# Shaping a minibinder against an NlpC/P60 domain

The target is an NlpC/P60 domain-containing protein from Rhodospirillales, and the sequence used here may represent a single domain of it.

Target sequence: MNLDEAARAYLGTPWRHLGRSTTGLDCIGLVLLAARDAGRALPDPAPYAREPQGTRLLDGILEHAVRLSSAEPGDVLLFRMGLYGGHVGIASLHPAWGVPACIHAYAPHRRVVEQPVEGELAAALIGAFRLTE

The starting design is a minibinder of 77 residues: MSESEKYVETLPPKLSAVFKRFLAKLDARKARNGSLSPSDYYAAFDETMEDNPGLSPEQKTQAYKQAQQIQILLRRQ

A model of the two together, with the target as the first chain:
Amino acid sequence: MNLDEAARAYLGTPWRHLGRSTTGLDCIGLVLLAARDAGRALPDPAPYAREPQGTRLLDGILEHAVRLSSAEPGDVLLFRMGLYGGHVGIASLHPAWGVPACIHAYAPHRRVVEQPVEGELAAALIGAFRLTE
Amino acid sequence: MSESEKYVETLPPKLSAVFKRFLAKLDARKARNGSLSPSDYYAAFDETMEDNPGLSPEQKTQAYKQAQQIQILLRRQ
């Protein structure tokens, strides 16, 4: 099962800082649970403060991945959100729009959403990573 | 009746009523703007959830998946 297929099970889950369950997820929590459901155990960097932590917080997870020049569905997307820090999601092909998208627990939308990678989100994208064995 | 309207009629009565309102919000946005963007779907969904605070947590989680199915059906037509 690919990471994007696993992540779609969590669509609509409310956003929650440090959330690791179907009652609440943050961006890291979604990646950890989707990976687990796809047969991968990744290190959990929790606990971490609500304040921005930068992209370094994600290093432990991304050590289990190879950086790519472009994303494919199932890859992990890394974003830098202004001055406040790193954000992650899972690359997909949007089932309604047929364009590159991100499945992510996204606080501005209060929940796990599948969202085209365009506008502000595209401008924030800094990397794509494929999880290794 | 459109495929999205048929889908909404298959839902349990409470959810069917919720998503009839969602479709009405989308119709209004389409009439104003000439088309629907992803932003229109997010906004209409958020307004629909705000209008229905009595939905259980499980129902709200499933509602996003149902809204995405409606989006898929509308894009196919």
């Amino acid at each position: 099962m690919n990471l994007d297929e696993a992540a779609r099970a969590y669509l609509g889950t409310p956003w929650r800082h440090l959330g690791r369950s179907t009652t609440g997820l943050d961006c890291i929590g979604l990646v950890l649970l989707a990976a687990r459901d796809a047969g991968r155990a990744l290190p959990d960097p929790a606990p971490y403060a609500r304040e921005p932590q930068g992209t370094r917080l994600l290093d432990g997870i991304l050590e289990h991945a190879v950086r790519l020049s472009s994303a494919e569905p199932g890859d992990v997307l890394l974003f830098r959100m202004g001055l406040y820090g790193g954000h992650v999601g899972i690359a997909s092909l949007h089932p309604a729009w047929g364009v590159p998208a991100c499945i992510h627990a996204y606080a501005p939308h209060r929940r796990v959403v599948e969202q085209p990678v365009e506008g502000e989100l595209a401008a924030a994208l800094i990397g794509a990573f494929r999880l290794t064995e | 009746m459109s495929e999205s309207e048929k889908y909404v009629e298959t839902l349990p009565p409470k959810l069917s009523a919720v998503f009839k309102r969602f479709l009405a919000k989308l119709d209004a946005r389409k009439a104003r703007n000439g088309s629907l963007s992803p932003s229109d779907y997010y906004a209409a969904f958020d307004e629909t959830m705000e209008d229905n605070p009595g939905l259980s947590p499980e129902q709200k989680t499933q509602a996003y998946k149902q809204a995405q199915q409606i989006q898929i059906l509308l894009r196919r037509q």

The site draws on three stretches of the target: a helix end and loop from Arg8 to Pro14, a mostly looped segment from His94 to Trp97, and a run from His109 to Glu118 that includes the strand bearing Arg111, Val113 and Glu114. The binder faces them with its third and fourth helices.

All structures and binding outcomes here are computed, and none has been measured. Each trial edits the best design so far and is compared with it.

## Helices 3 and 4 and the nearby loop

Variant p.Phe45Trp/p.Gln68Arg shows a large loss in predicted affinity. In the starting binder, Phe45 rests against target Arg111 and Gln68 hydrogen-bonds to target Glu114. The variant cannot be placed reliably on the target, so its contacts are unknown. Either larger side chain could be disrupting the fit.

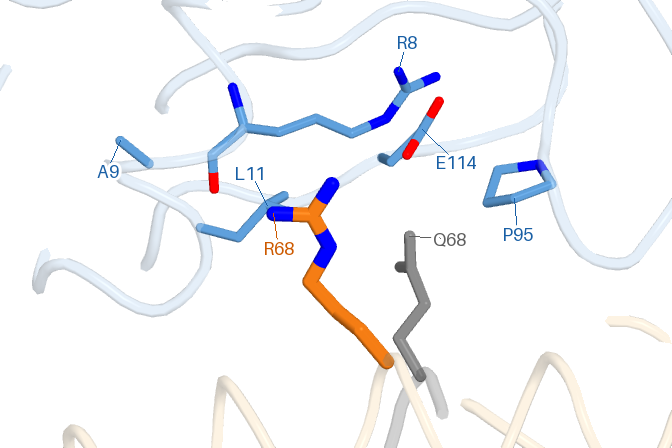
Edit p.Gln68Arg, overlaid on the earlier pose near target Leu11, Pro95 and Glu114, with the old side chain gray, the new one orange and target residues blue. Only one of the repeated predictions is pictured each time, with dashes for its possible hydrogen bonds; some don't hold up in repeat predictions, and the text doesn't count them.

The p.Pro57Asp variant gains predicted affinity and is carried forward. Neither residue makes a lasting contact with the target, so the contacts do not explain the gain. One possibility is that aspartate suits this early part of helix 4, as negative charges often do near the start of a helix.

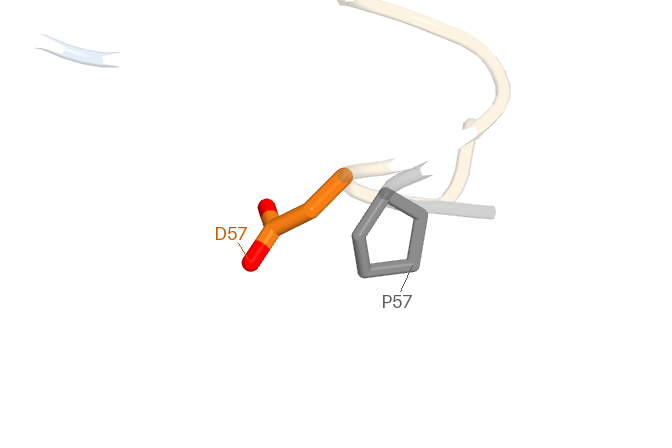
Edit p.Pro57Asp, with no target residue close enough to draw.

Carrying p.Tyr42Glu, the binder is greatly improved in modelled binding, and the edit stays. On helix 3, Tyr42 lies against target His109 and Gln115 and hydrogen-bonds to the backbone of target Glu114, whereas glutamate only grazes target Arg111 and Val113. Binder Tyr64 and Gln68 also lose their hydrogen bonds to target Glu114. A gain despite these losses suggests that a smaller, negative side chain sits better near the positive arginine than a bulky ring does.

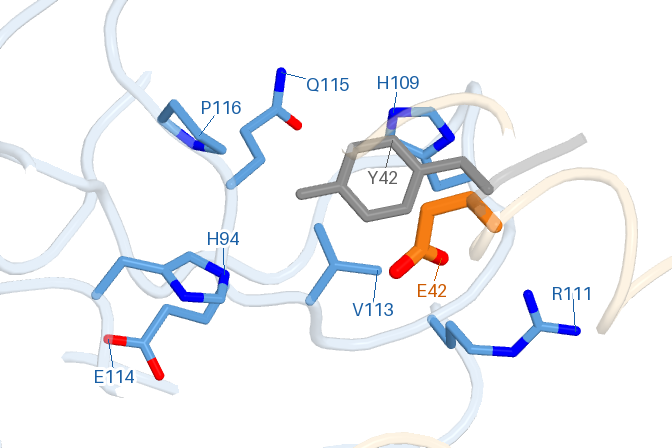
Edit p.Tyr42Glu beside target His109, Arg111, Val113, Glu114 and Gln115.

Set against the best design so far, p.Leu36Trp is far inferior in predicted binding. In the binder loop before helix 3, leucine only brushes target Trp97, while tryptophan packs against it. Binder Glu42 and Asp46 also reach target His109, and binder Glu50 forms a salt bridge with target Arg110. These added contacts do not explain the loss, though they may reflect a less favorable seating of the helix.

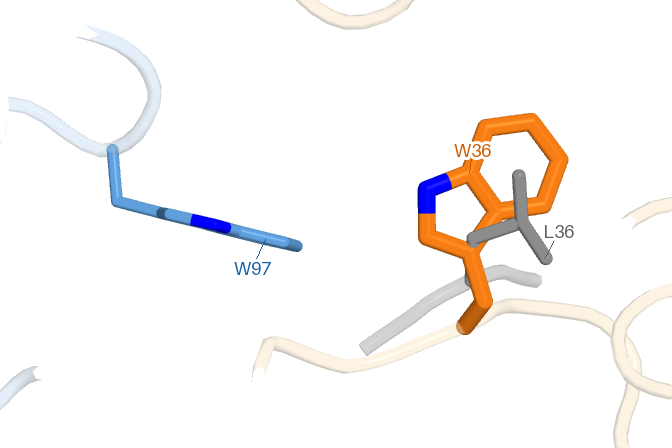
Edit p.Leu36Trp beside target Trp97.

## Around target Ala96 and Trp97

With p.Gln71Met, predicted binding suffers. Gln71, on binder helix 4, sits against target Ala96 and hydrogen-bonds to target Trp97. Methionine touches both but gives up that bond. New contacts elsewhere, including a hydrogen bond from binder Asp46 to target His109, apparently do not make up for the missing amide.

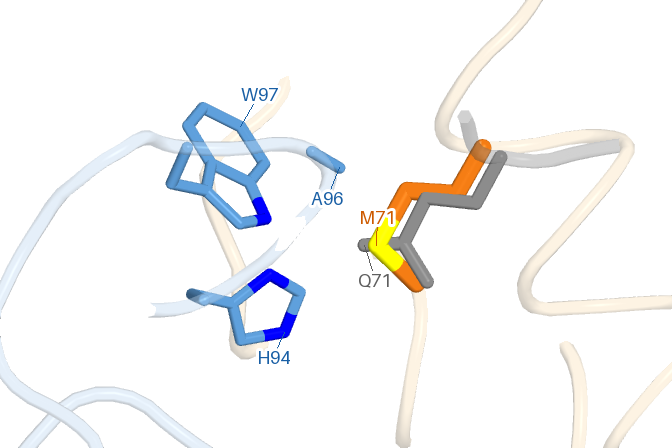
Edit p.Gln71Met beside target His94, Ala96 and Trp97.

Variant p.Gln71Ile shows a loss in computed affinity. Isoleucine is shorter than glutamine, branched and nonpolar. It makes no hydrogen bond to target Trp97 and only skims target Ala96, so it seems to lack both the reach and the chemistry for this spot.

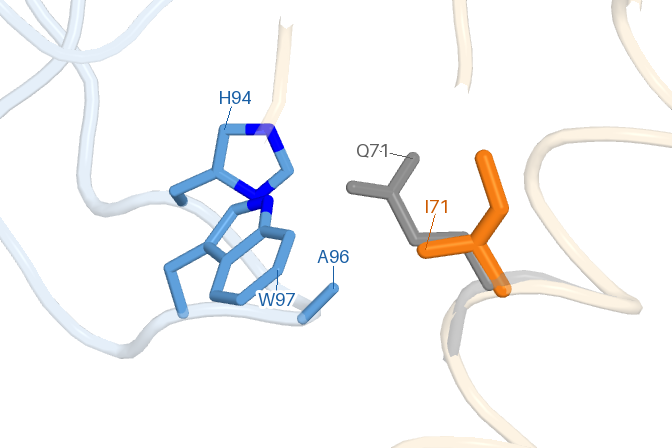
Edit p.Gln71Ile near target His94, Ala96 and Trp97.

The p.Tyr41Ile/p.Gln71Val variant loses predicted affinity. Binder position 41, on helix 3, contacts target Trp97 as either tyrosine or isoleucine. Val71 meets the same ring but lacks glutamine's hydrogen bond and its contact with target Ala96, whose backbone now bonds to binder Arg75. This trial alone cannot divide the loss between the edits.

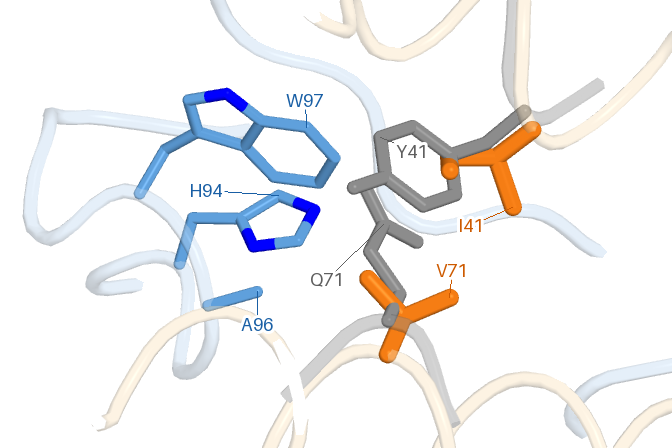
Edits p.Tyr41Ile/p.Gln71Val with target His94, Ala96 and Trp97.

## From outlying helix 2 to target Arg111

Carrying p.Lys14Glu, the binder is essentially unchanged in predicted binding, and the edit is not kept. This helix 2 position has no stable target contact with either charge, which probably explains the indifference.

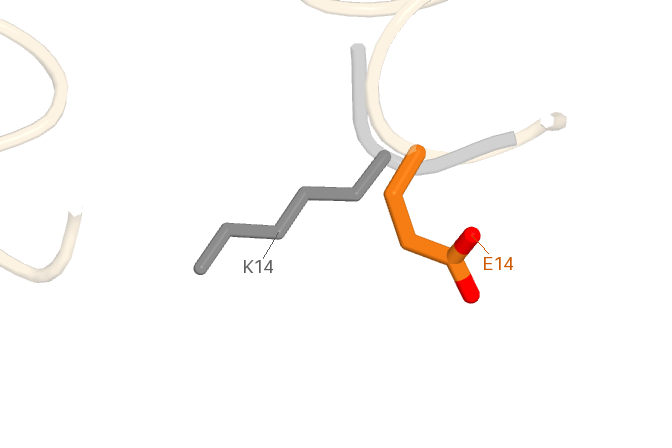
Edit p.Lys14Glu, with no target residue near enough to show.

The p.Phe45Ile variant proves far inferior to the best design so far in modelled binding. Binder Phe45 lies against target Arg111, which isoleucine hardly reaches. A flat aromatic ring is a good partner for arginine, and a short branched chain is probably a poor substitute. Binder Glu42 gains a salt bridge to that arginine, but binder Thr61 lets go of target Gly12 and binder Tyr64 leaves target Leu11.

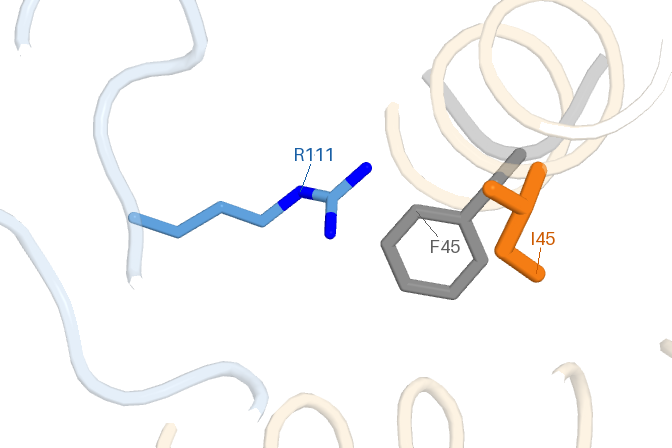
Edit p.Phe45Ile beside target Arg111.

With p.Tyr64Arg, predicted binding suffers badly. Tyr64, on binder helix 4, spans target Leu11, Gly12, Arg111 and Val113, while arginine keeps only the leucine and glycine. Target Arg111 also loses binder Phe45 and its salt bridge with binder Asp46, and ends up near binder Lys60. The likely problem is that a bridging ring gives way to positive charge beside an already positive residue.

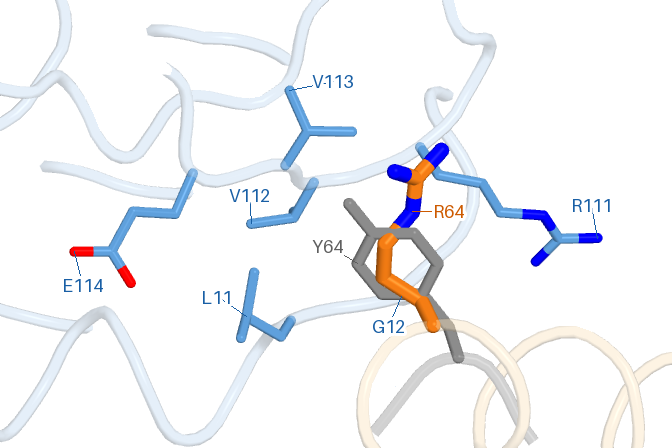
Edit p.Tyr64Arg among target Leu11, Gly12, Arg111 and Val113.

## Along helix 4

Variant p.Lys65Ser shows no appreciable change in predicted affinity and is not carried forward. Binder Lys65 hydrogen-bonds to the backbone of target Ala9 and touches target Leu11, and serine does neither. Those contacts may be dispensable, or offset by new ones such as the bond from binder Tyr64 to the backbone of target Glu114.

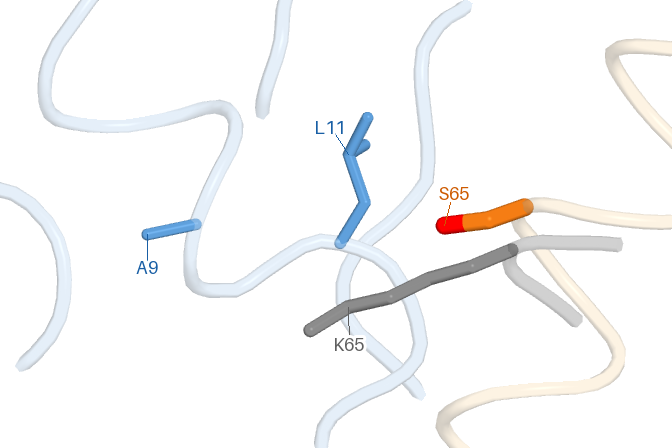
Edit p.Lys65Ser beside target Ala9 and Leu11.

The p.Gln71Val variant loses computed affinity. Valine again touches target Trp97 without glutamine's hydrogen bond or its contact with target Ala96. Binder Tyr41 is intact this time, so the valine is enough to cause a loss, even though binder Tyr64 and Gln68 regain bonds to target Glu114.

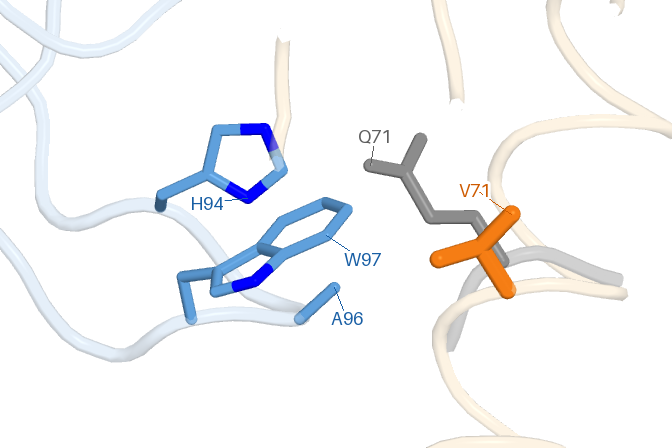
Edit p.Gln71Val near target His94, Ala96 and Trp97.

## Helix 2, the loop and helix 3

Carrying p.Phe19Asn/p.Leu36Ile, the binder is improved in predicted binding, and both edits are kept. Position 19, on helix 2, has no lasting target contact before or after, and loop position 36 still just brushes target Trp97. The differences appear elsewhere: binder Asp46 hydrogen-bonds to target His109, binder Asp57 meets target Pro14, and binder Tyr64 bonds to the backbone of target Glu114. The binder may be settling differently, but neither edit can be credited alone.

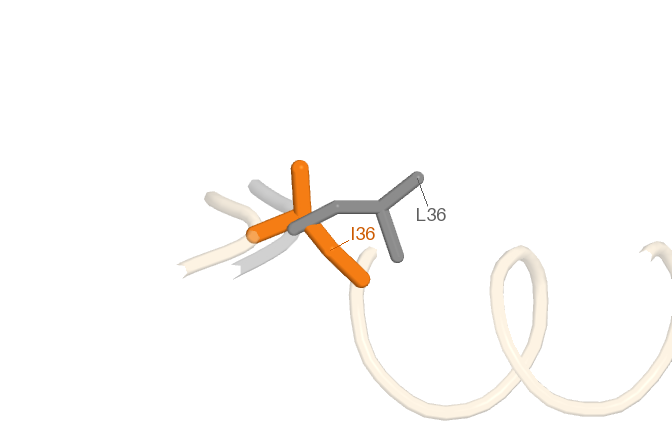
Edit p.Leu36Ile, with no target residue close enough to draw.

Against this new best design so far, p.Glu42Trp is far inferior in computed binding. Binder Glu42 now rests on target Val113, whereas tryptophan leans on target His109. Binder Asp46 trades its links to target His109 and Arg111 for a salt bridge with target Arg110, and binder Gln71 slips off target Ala96. Together with the earlier tyrosine, this suggests that large rings fit position 42 poorly.

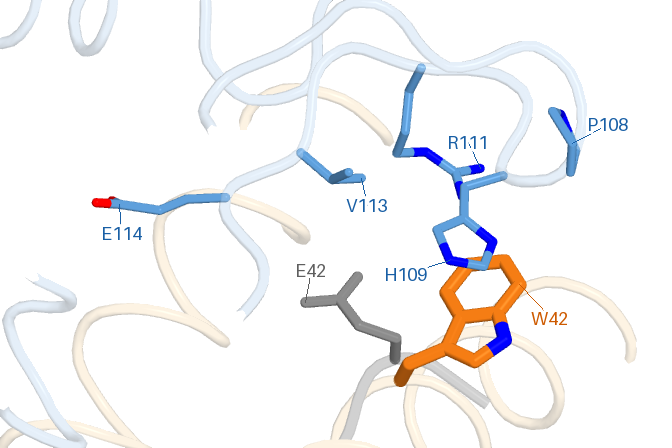
Edit p.Glu42Trp among target Pro108, His109, Arg111 and Val113.

With p.Phe45Arg, predicted binding suffers. The new arginine hydrogen-bonds to target His109 and touches target Val113, but the ring's contact with target Arg111 is gone, as is the salt bridge from binder Asp46. As with isoleucine, removing the ring seems to unsettle the neighborhood, and binder Tyr64 again leaves target Leu11.

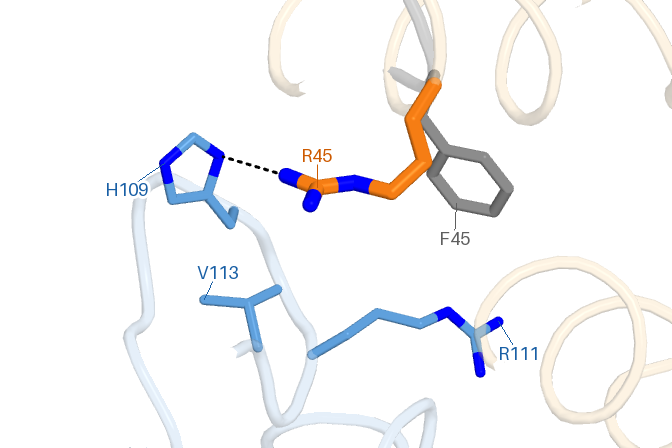
Edit p.Phe45Arg beside target His109, Arg111 and Val113.

## The binder's loops and helix 4

Variant p.Asn52Phe/p.Gln71Ala shows a loss in predicted affinity. Binder loop position 52 has no stable target contact as either residue. Ala71 only grazes target Ala96 and cannot replace the hydrogen bond to target Trp97. That fits the other glutamine replacements, although the loop edit may contribute.

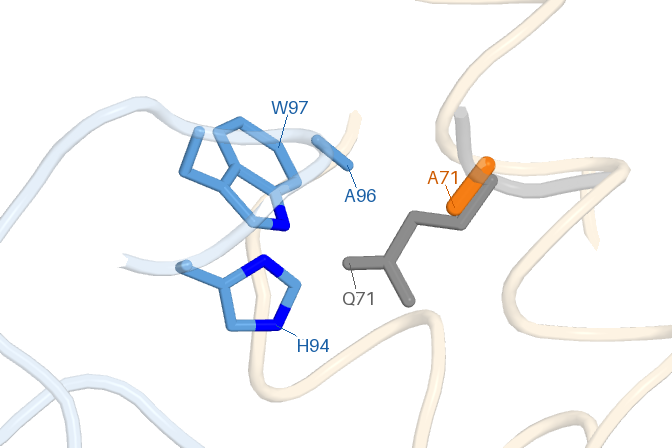
Edit p.Gln71Ala near target His94, Ala96 and Trp97.

The p.Ile36Phe/p.Lys65Tyr variant loses a great deal of predicted affinity. Phenylalanine, like isoleucine, only skims target Trp97, and tyrosine drops lysine's bond to the backbone of target Ala9 without finding another partner. A new salt bridge from binder Asp57 to target Arg16 does not rescue it. Serine at binder position 65 is tolerated, so added bulk at either position is a likelier cause than the lost bond.

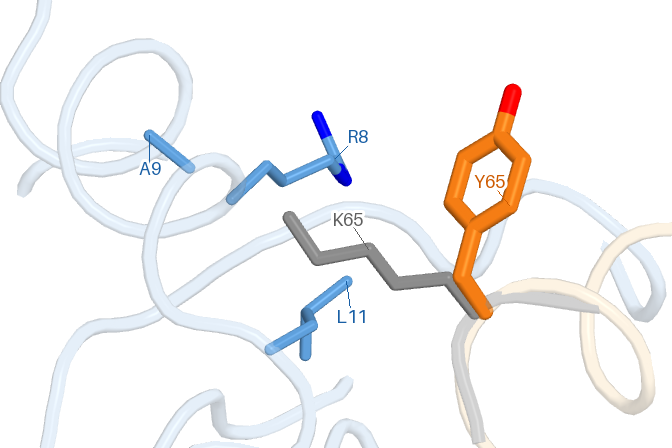
Edit p.Lys65Tyr beside target Arg8, Ala9 and Leu11.

## The whole interface

The best design overall carries p.Phe19Asn/p.Leu36Ile/p.Tyr42Glu/p.Pro57Asp. Its predicted binding is far better than the starting design's, and its interface is modelled with confidence.

Final sequence: MSESEKYVETLPPKLSAVNKRFLAKLDARKARNGSISPSDYEAAFDETMEDNPGLSDEQKTQAYKQAQQIQILLRRQ

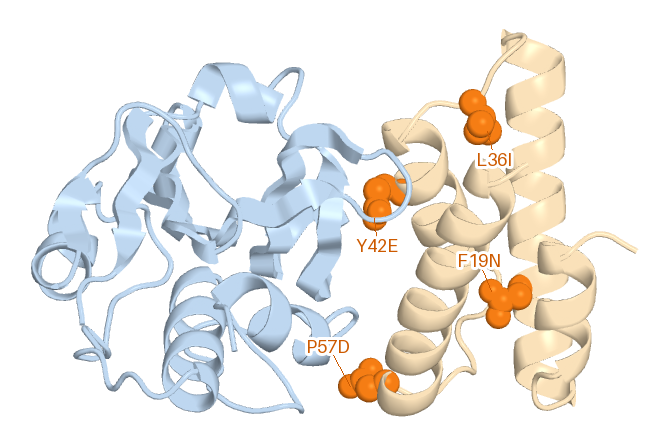
The final complex, with the target pale blue, the binder pale orange and side chains that differ from the start as orange spheres.

The predictions favor a binder that surrounds target Arg111 with rings and acids: phenylalanine at 45, a tyrosine at 64 that also reaches target Leu11 and Gly12, and glutamate at 42, resting on nearby target Val113. Binder Asp46 supplies the salt bridge, though it is never edited. At binder position 71 they favor glutamine, which hydrogen-bonds to target Trp97, over every nonpolar replacement tried. Binder Pro38, Tyr41, Ile72 and Arg75 pack around the same target loop and binder Thr61 holds target Gly12, but none is tested alone.

At the binder's margins, the predictions favor aspartate at 57 and the pairing of Asn19 with Ile36, and they tolerate Glu14 or Ser65. They disfavor large aromatics at 36 and 42, arginine at 45 or 64, and giving up the ring at 45 or the amide at 71, even when new contacts appear elsewhere.